# Fitting a nanobody to the helical surface of ComEA

Small nonpolar patches surrounded by charge pose a chemical problem: a binder has to cover the carbon surface without stranding the polar groups beside it. On the competence protein ComEA from an Oceanospirillaceae bacterium, the site combined a largely nonpolar helical stretch with acidic side chains and a lysine-rich loop. All structures and outcomes here came from computation, and none was measured.

The target sequence, possibly one domain of the protein: MKFIPFISALCLSLMLSWSPLSFGAGESINLNTANAQEIAEALSGVGPVKALAIIALRDELGGFTDINQLLKVKGIGVSTIQRIGEQIVLE

The starting nanobody: QVQLQESGGGLVQAGGSLRLSCAASGSTLSKKVPGWYRQAPGKEREFVAGIYRSSSPSYADSVKGRFTISRDNAKNTVYLQMNSLKPEDTAVYYCAVLELMPVLDGDEFWLEYDYWGQGTQVTVSS

A model of the two together, with the target as the first chain:
Amino acid sequence: MKFIPFISALCLSLMLSWSPLSFGAGESINLNTANAQEIAEALSGVGPVKALAIIALRDELGGFTDINQLLKVKGIGVSTIQRIGEQIVLE
Amino acid sequence: QVQLQESGGGLVQAGGSLRLSCAASGSTLSKKVPGWYRQAPGKEREFVAGIYRSSSPSYADSVKGRFTISRDNAKNTVYLQMNSLKPEDTAVYYCAVLELMPVLDGDEFWLEYDYWGQGTQVTVSS
Repeated sequence: MKFIPFISALCLSLMLSWSPLSFGAGESINLNTANAQEIAEALSGVGPVKALAIIALRDELGGFTDINQLLKVKGIGVSTIQRIGEQIVLE
Repeated sequence: QVQLQESGGGLVQAGGSLRLSCAASGSTLSKKVPGWYRQAPGKEREFVAGIYRSSSPSYADSVKGRFTISRDNAKNTVYLQMNSLKPEDTAVYYCAVLELMPVLDGDEFWLEYDYWGQGTQVTVSS
């Protein structure tokens, strides 16, 4: 029975295709590089005015180091942080 | 104390364009967040656009892609370019300035609108 190692190479190709393309699990945003429009579009409960406040606060602080610094923005509370926190990267 | 003077409003046909200007005096806009609000008759005042520095604008969904906010720091002036105007854009447009306000112990900040212009009428006819 001459089944070719050809099938093994095909399976490896499928594994590689599957792994790299599944990185889209959950949308994230870097609050230290994003602009106001990107923040407003990505974060539920953060409208365009709050996004501008976040950018202004970011500049005043010299960058964010802790997501709880967002509590300094009027209208952002603990419930908002709990809702959006998994989306946020601080790099 | 900042004083704000709007100009550039008027009557325009649907599909047309207007450019609003807001000249600030009494203080610079450099670390402030100037922006535009509008109020149609019988409606609440709503956010249109704001800009932090020259590179971080934000827009209301209803105007995104049609309006562009910009600023000229040398003239201490903020602009709103309004394209593809619709009758629904008819309102009094107000220039406003957001300012970071430190709170009691100095490690918290609130962004508040401290200064408002008198408004300029924009009317879009069908």

Numbering runs sequentially along each chain, without an antibody scheme. At the start, the binder's CDR2 lay against target I55, A56 and D59, its framework F47 covered target P48, V49 and L52, and its CDR3 reached target K72 to K74. A script chose the mutations, all in the binder, and each mutant was compared with the best design so far, the incumbent.

## 1. Y52T and P57T

In CDR2, Y52 packed against target I55 and A56 and hydrogen-bonded to D59, while P57 grazed target A36 and Q37. Changing both to threonine came out ahead in the prediction, and the mutant became the incumbent.

T52 kept the bond to D59 and packed on target L52 and I55. T57 only brushed target A36. Binder R53 moved its salt bridge from target D59 to E60 and bonded to the D59 backbone. A smaller residue may have let the loop settle closer, but neither mutation can be credited alone.

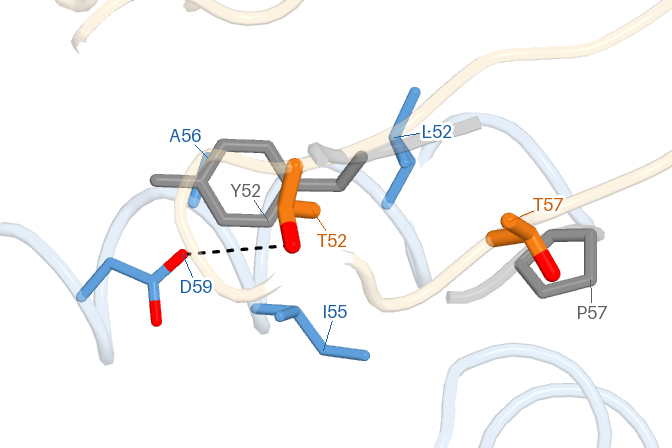
Y52T and P57T near target L52, I55, A56 and D59, with old side chains gray, new ones orange and target residues blue. Each close-up shows one of several predicted models, with close polar atoms joined by dashes; the text follows the consensus of the predictions, so the two can differ.

## 2. S56I

S56, also in CDR2, rested against target I55. Isoleucine was predicted to be tolerated, and the incumbent stayed. I56 added packing on target N35, but extra contact with a polar neighbor apparently offered little.

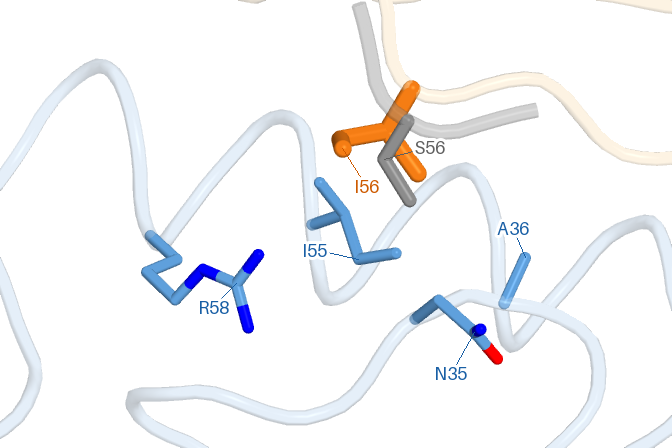
S56I beside target N35, A36, I55 and R58.

## 3. W110A

The CDR3 tryptophan W110 packed on target K74. Cutting it back to alanine left the prediction about level, so the incumbent was kept. A110 still touched K74, although binder F109 lost target K72. The large ring seemed dispensable.

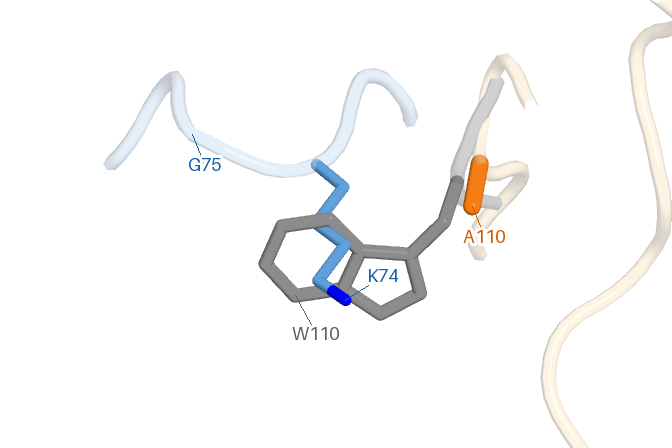
W110A with target K74 and G75.

## 4. G50I

Binder G50, at the base of CDR2, made only glancing contact with target L52. Isoleucine came out far behind in the prediction and was discarded. The mutant could not be placed reliably on the target. Glycine has no side chain, and probably left room that the target's leucine needed.

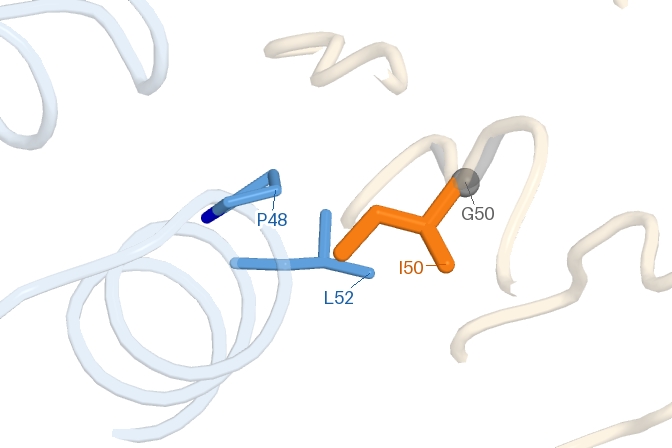
G50I, laid onto the earlier design's pose, near target P48 and L52.

## 5. V33Y

V33 in CDR1 packed on target L52. Tyrosine was predicted to be damaging and was not kept.

Y33 reached target A56 and hydrogen-bonded to D59, but no longer packed on L52. Binder T52 lost its contacts with both L52 and D59, and binder S54 lost its backbone bond to D59. The longer side chain seems to have gained its bond by displacing its neighbors.

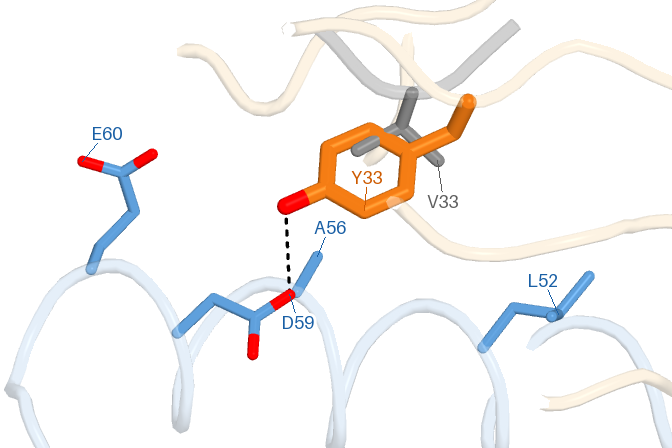
V33Y among target L52, A56, D59 and E60.

## 6. I51R

I51 in CDR2 scarcely met target L52. With arginine there, the mutant fell far behind in the prediction and was dropped. R51 touched L52 just as lightly, so the contacts did not explain the loss. This position usually faces a nanobody's core, where a charge could disturb the fold supporting CDR2.

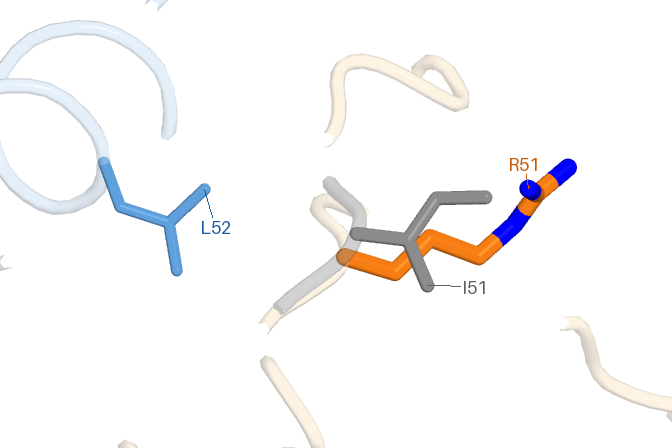
I51R near target L52.

## 7. Y59V

Binder Y59, at the end of CDR2, brushed target P48. The prediction was essentially unchanged with valine, and the incumbent stood. V59 had no persistent contact with the target, suggesting that the ring had contributed little.

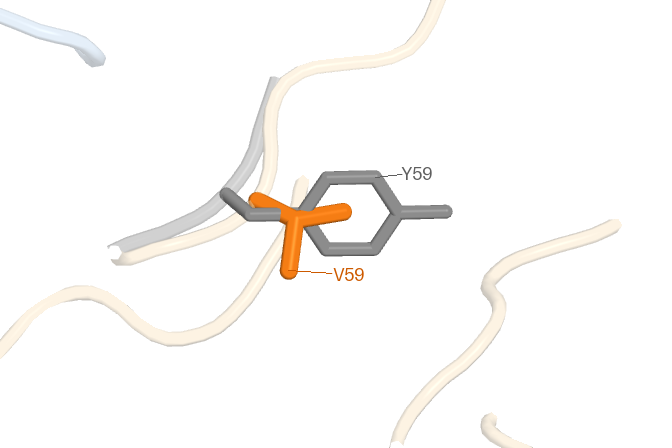
Y59V, with no target residue close enough to be drawn.

## 8. R53G and D107F

R53 in CDR2 packed on target D59, bonded to its backbone and formed a salt bridge with target E60. D107 in CDR3 grazed target K72. The double mutant came out behind in the prediction and was rejected.

F107 gained a backbone hydrogen bond to K72, but G53 made no lasting contact. Binder T52 and S54 lost their bonds to D59, and binder S58 lost its bond to the target P48 backbone. Removing a positive charge from this acidic patch was a plausible cause, though the two mutations were not separated.

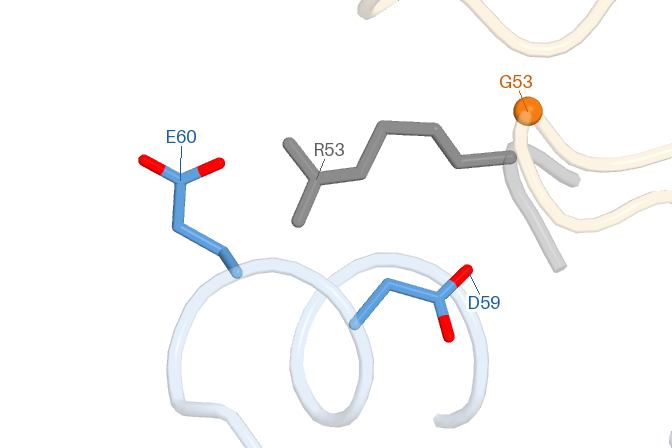
R53G with target D59 and E60.

## 9. S58T and L100P

S58 in CDR2 bonded to the backbone of target P48 and packed on target L52, while L100 in CDR3 lay against target E60. Together, the mutations were predicted to be damaging, and neither was retained.

T58 packed on target A36, Q37, P48 and L52 and hydrogen-bonded to Q37. P100 lost touch with the target, and binder T52 lost its bond to target D59. Proline's rigid backbone may have cost more than the new packing supplied, but either mutation could have been responsible.

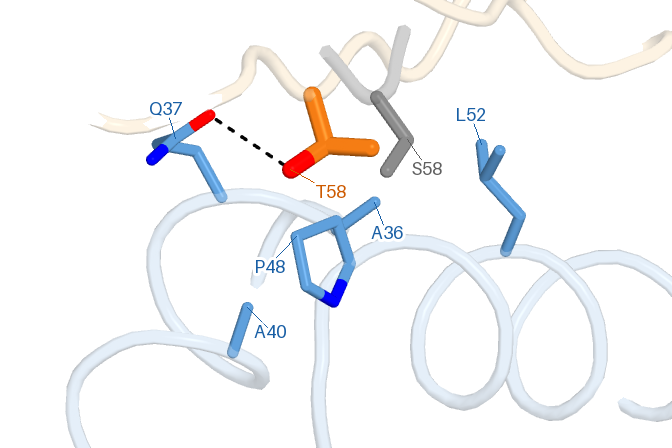
S58T among target A36, Q37, A40, P48 and L52.

## 10. E108V

E108 in CDR3 packed on target K72. Valine proved neutral in the prediction, leaving the incumbent in place. V108 kept that packing, and binder W110 picked up target V73. In this pose, the negative charge appeared unnecessary.

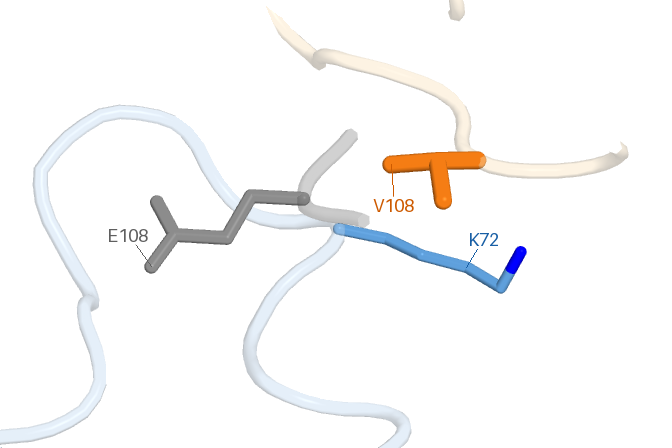
E108V beside target K72, with the old binder laid onto the new pose.

## 11. W110E

W110, still packed on target K74, was now replaced by glutamate. This was predicted to be advantageous, and the mutant became the incumbent.

The pose shifted, leaving E110 only grazing target K50. Binder V103 now packed on K74, and binder E108 hydrogen-bonded to target S79 and T80, while binder T52 lost its bond to target D59 and binder F109 left target K72. Since alanine had been neutral, removing the ring was not a sufficient explanation. A negative charge near the target's lysines may have favored a new CDR3 arrangement, even without a salt bridge of its own.

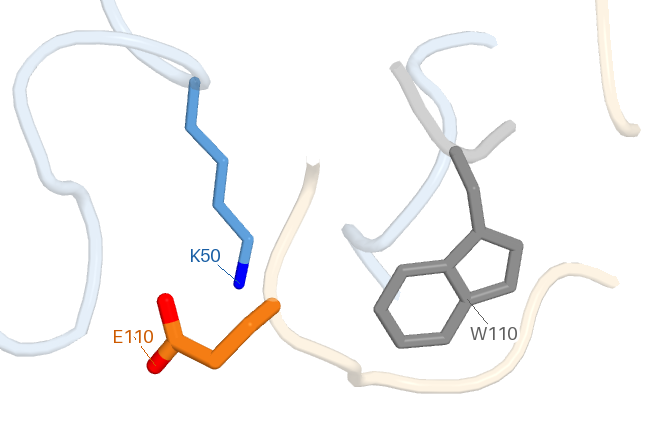
W110E near target K50, with the old binder laid onto the new pose.

## 12. V33E and F109M

V33 now only skimmed target L52 and A56. F109 in CDR3 packed on target K74 and G75, and its backbone bonded to target K50 and G75. This mutant came out far behind in the prediction and was set aside.

No dependable pose emerged. Glutamate may have been unwelcome beside nonpolar L52, or flexible methionine may have been a poor substitute for the ring. The pair could not distinguish these explanations.

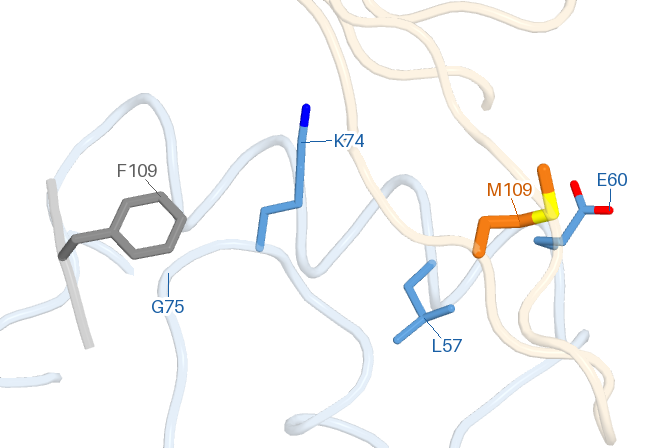
F109M, laid onto the earlier design's pose, with target L57, E60, K74 and G75.

## 13. G50L

Binder G50 still lay just within reach of target L52. Leucine was predicted to be severely damaging, so glycine stayed. As with isoleucine, the complex had no reliable pose. That both shapes fared so badly suggested a lack of space for bulky side chains.

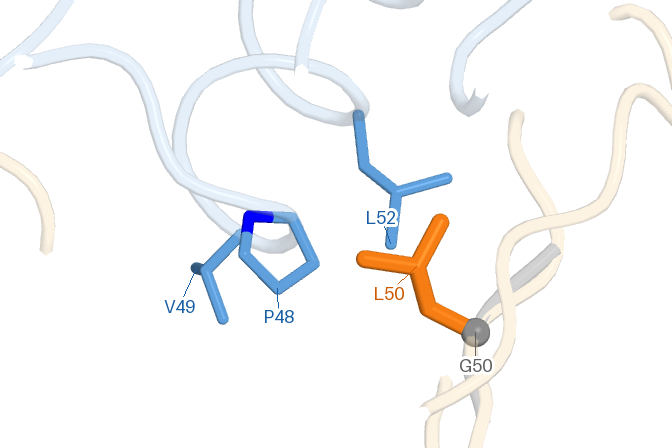
G50L, laid onto the earlier design's pose, near target P48, V49 and L52.

## 14. E99A

E99 in CDR3 made marginal contact with target K74. The prediction put the alanine mutant behind, and it was not adopted.

A99 had no stable contact, and the pose shifted. Binder E110 gained a salt bridge with K74, but binder V103 lost that lysine, binder L98 lost target A53, and binder E108 lost its bond to target S79. E99 may have helped position the loop, something a new salt bridge did not make up for.

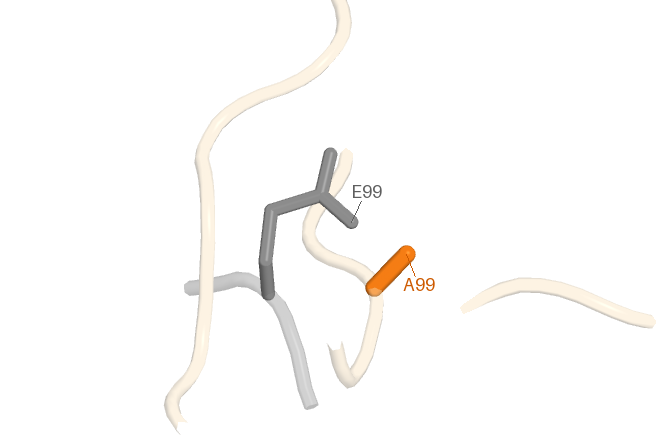
E99A, with no target residue near enough to be drawn.

## 15. S58V

In the incumbent, binder S58 packed on target P48 and L52. Valine came out ahead in the prediction and was carried forward.

V58 extended that packing to target A36 and Q37. Binder V103 gained target K72 and binder E108 gained target G77, although E108 lost a salt bridge with target R83 and binder S56 left target I55. A small branched side chain probably filled this mostly nonpolar hollow better. Threonine had reached the same residues, so the setback in mutant 9 may have come from its hydroxyl, the accompanying proline or the earlier pose.

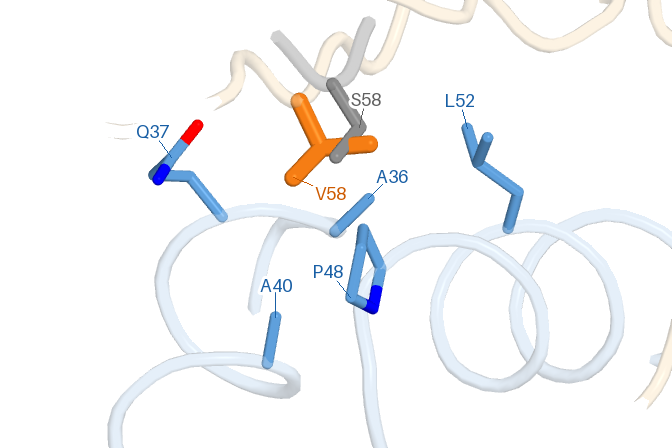
S58V among target A36, Q37, A40, P48 and L52.

## 16. F109I

Binder F109 still packed on target K74 and G75, with backbone bonds to target K50 and G75. Isoleucine alone was predicted to be heavily damaging and was rejected.

I109 barely reached K50 and G75. Binder V103 and E108 lost their bonds to the target backbone at K72 and G77, and even binder R53 lost its salt bridge with target E60. The flat ring probably seated CDR3 in a way that an aliphatic side chain could not, which would also fit the methionine result in mutant 12.

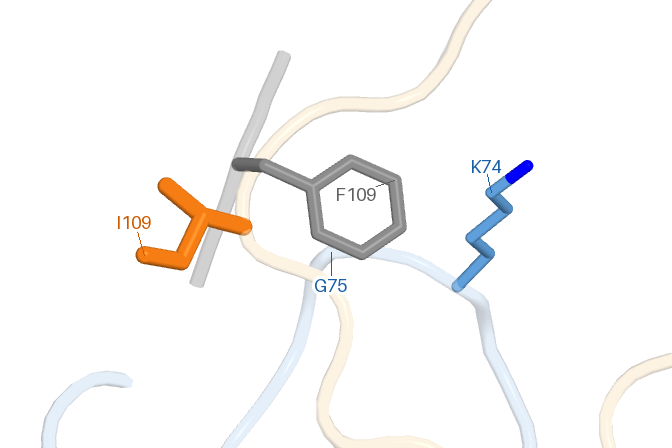
F109I beside target K74 and G75.

## What this target wants from a binder

The best design was mutant 15, carrying Y52T, P57T, S58V and W110E. It came out far ahead of the start in the prediction, with a confidently modelled interface.

Its sequence: QVQLQESGGGLVQAGGSLRLSCAASGSTLSKKVPGWYRQAPGKEREFVAGITRSSSTVYADSVKGRFTISRDNAKNTVYLQMNSLKPEDTAVYYCAVLELMPVLDGDEFELEYDYWGQGTQVTVSS

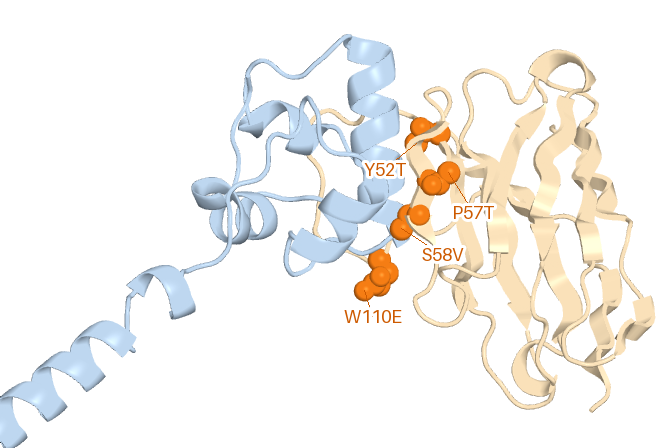
The whole final complex, with the target pale blue, the binder pale orange and side chains that differ from the start as orange spheres.

Around target L52, the predictions favor compact side chains: binder V33, T52 and V58 packed there, alongside F47, which was never varied. At target D59 and E60, they favor positive charge and hydrogen-bond donors, supplied by binder R53 and S54, although neither was tested alone.

At the target loop around K74 and G75, they favor phenylalanine at binder position 109 and glutamate at 99 and 110, which probably act by positioning CDR3. In the final model, binder V103, G106, D107 and F109 bonded backbone to backbone with this region, E108 bonded to target S79 and T80, and D114 paired with target K74.

The predictions argue against bulk at binder positions 50 and 33, arginine at 51, and giving up the ring at 109. Positions 56 and 59 tolerated the substitutions tried. Throughout, a new contact was a poor guide by itself, because what happened to the rest of the interface often counted for more.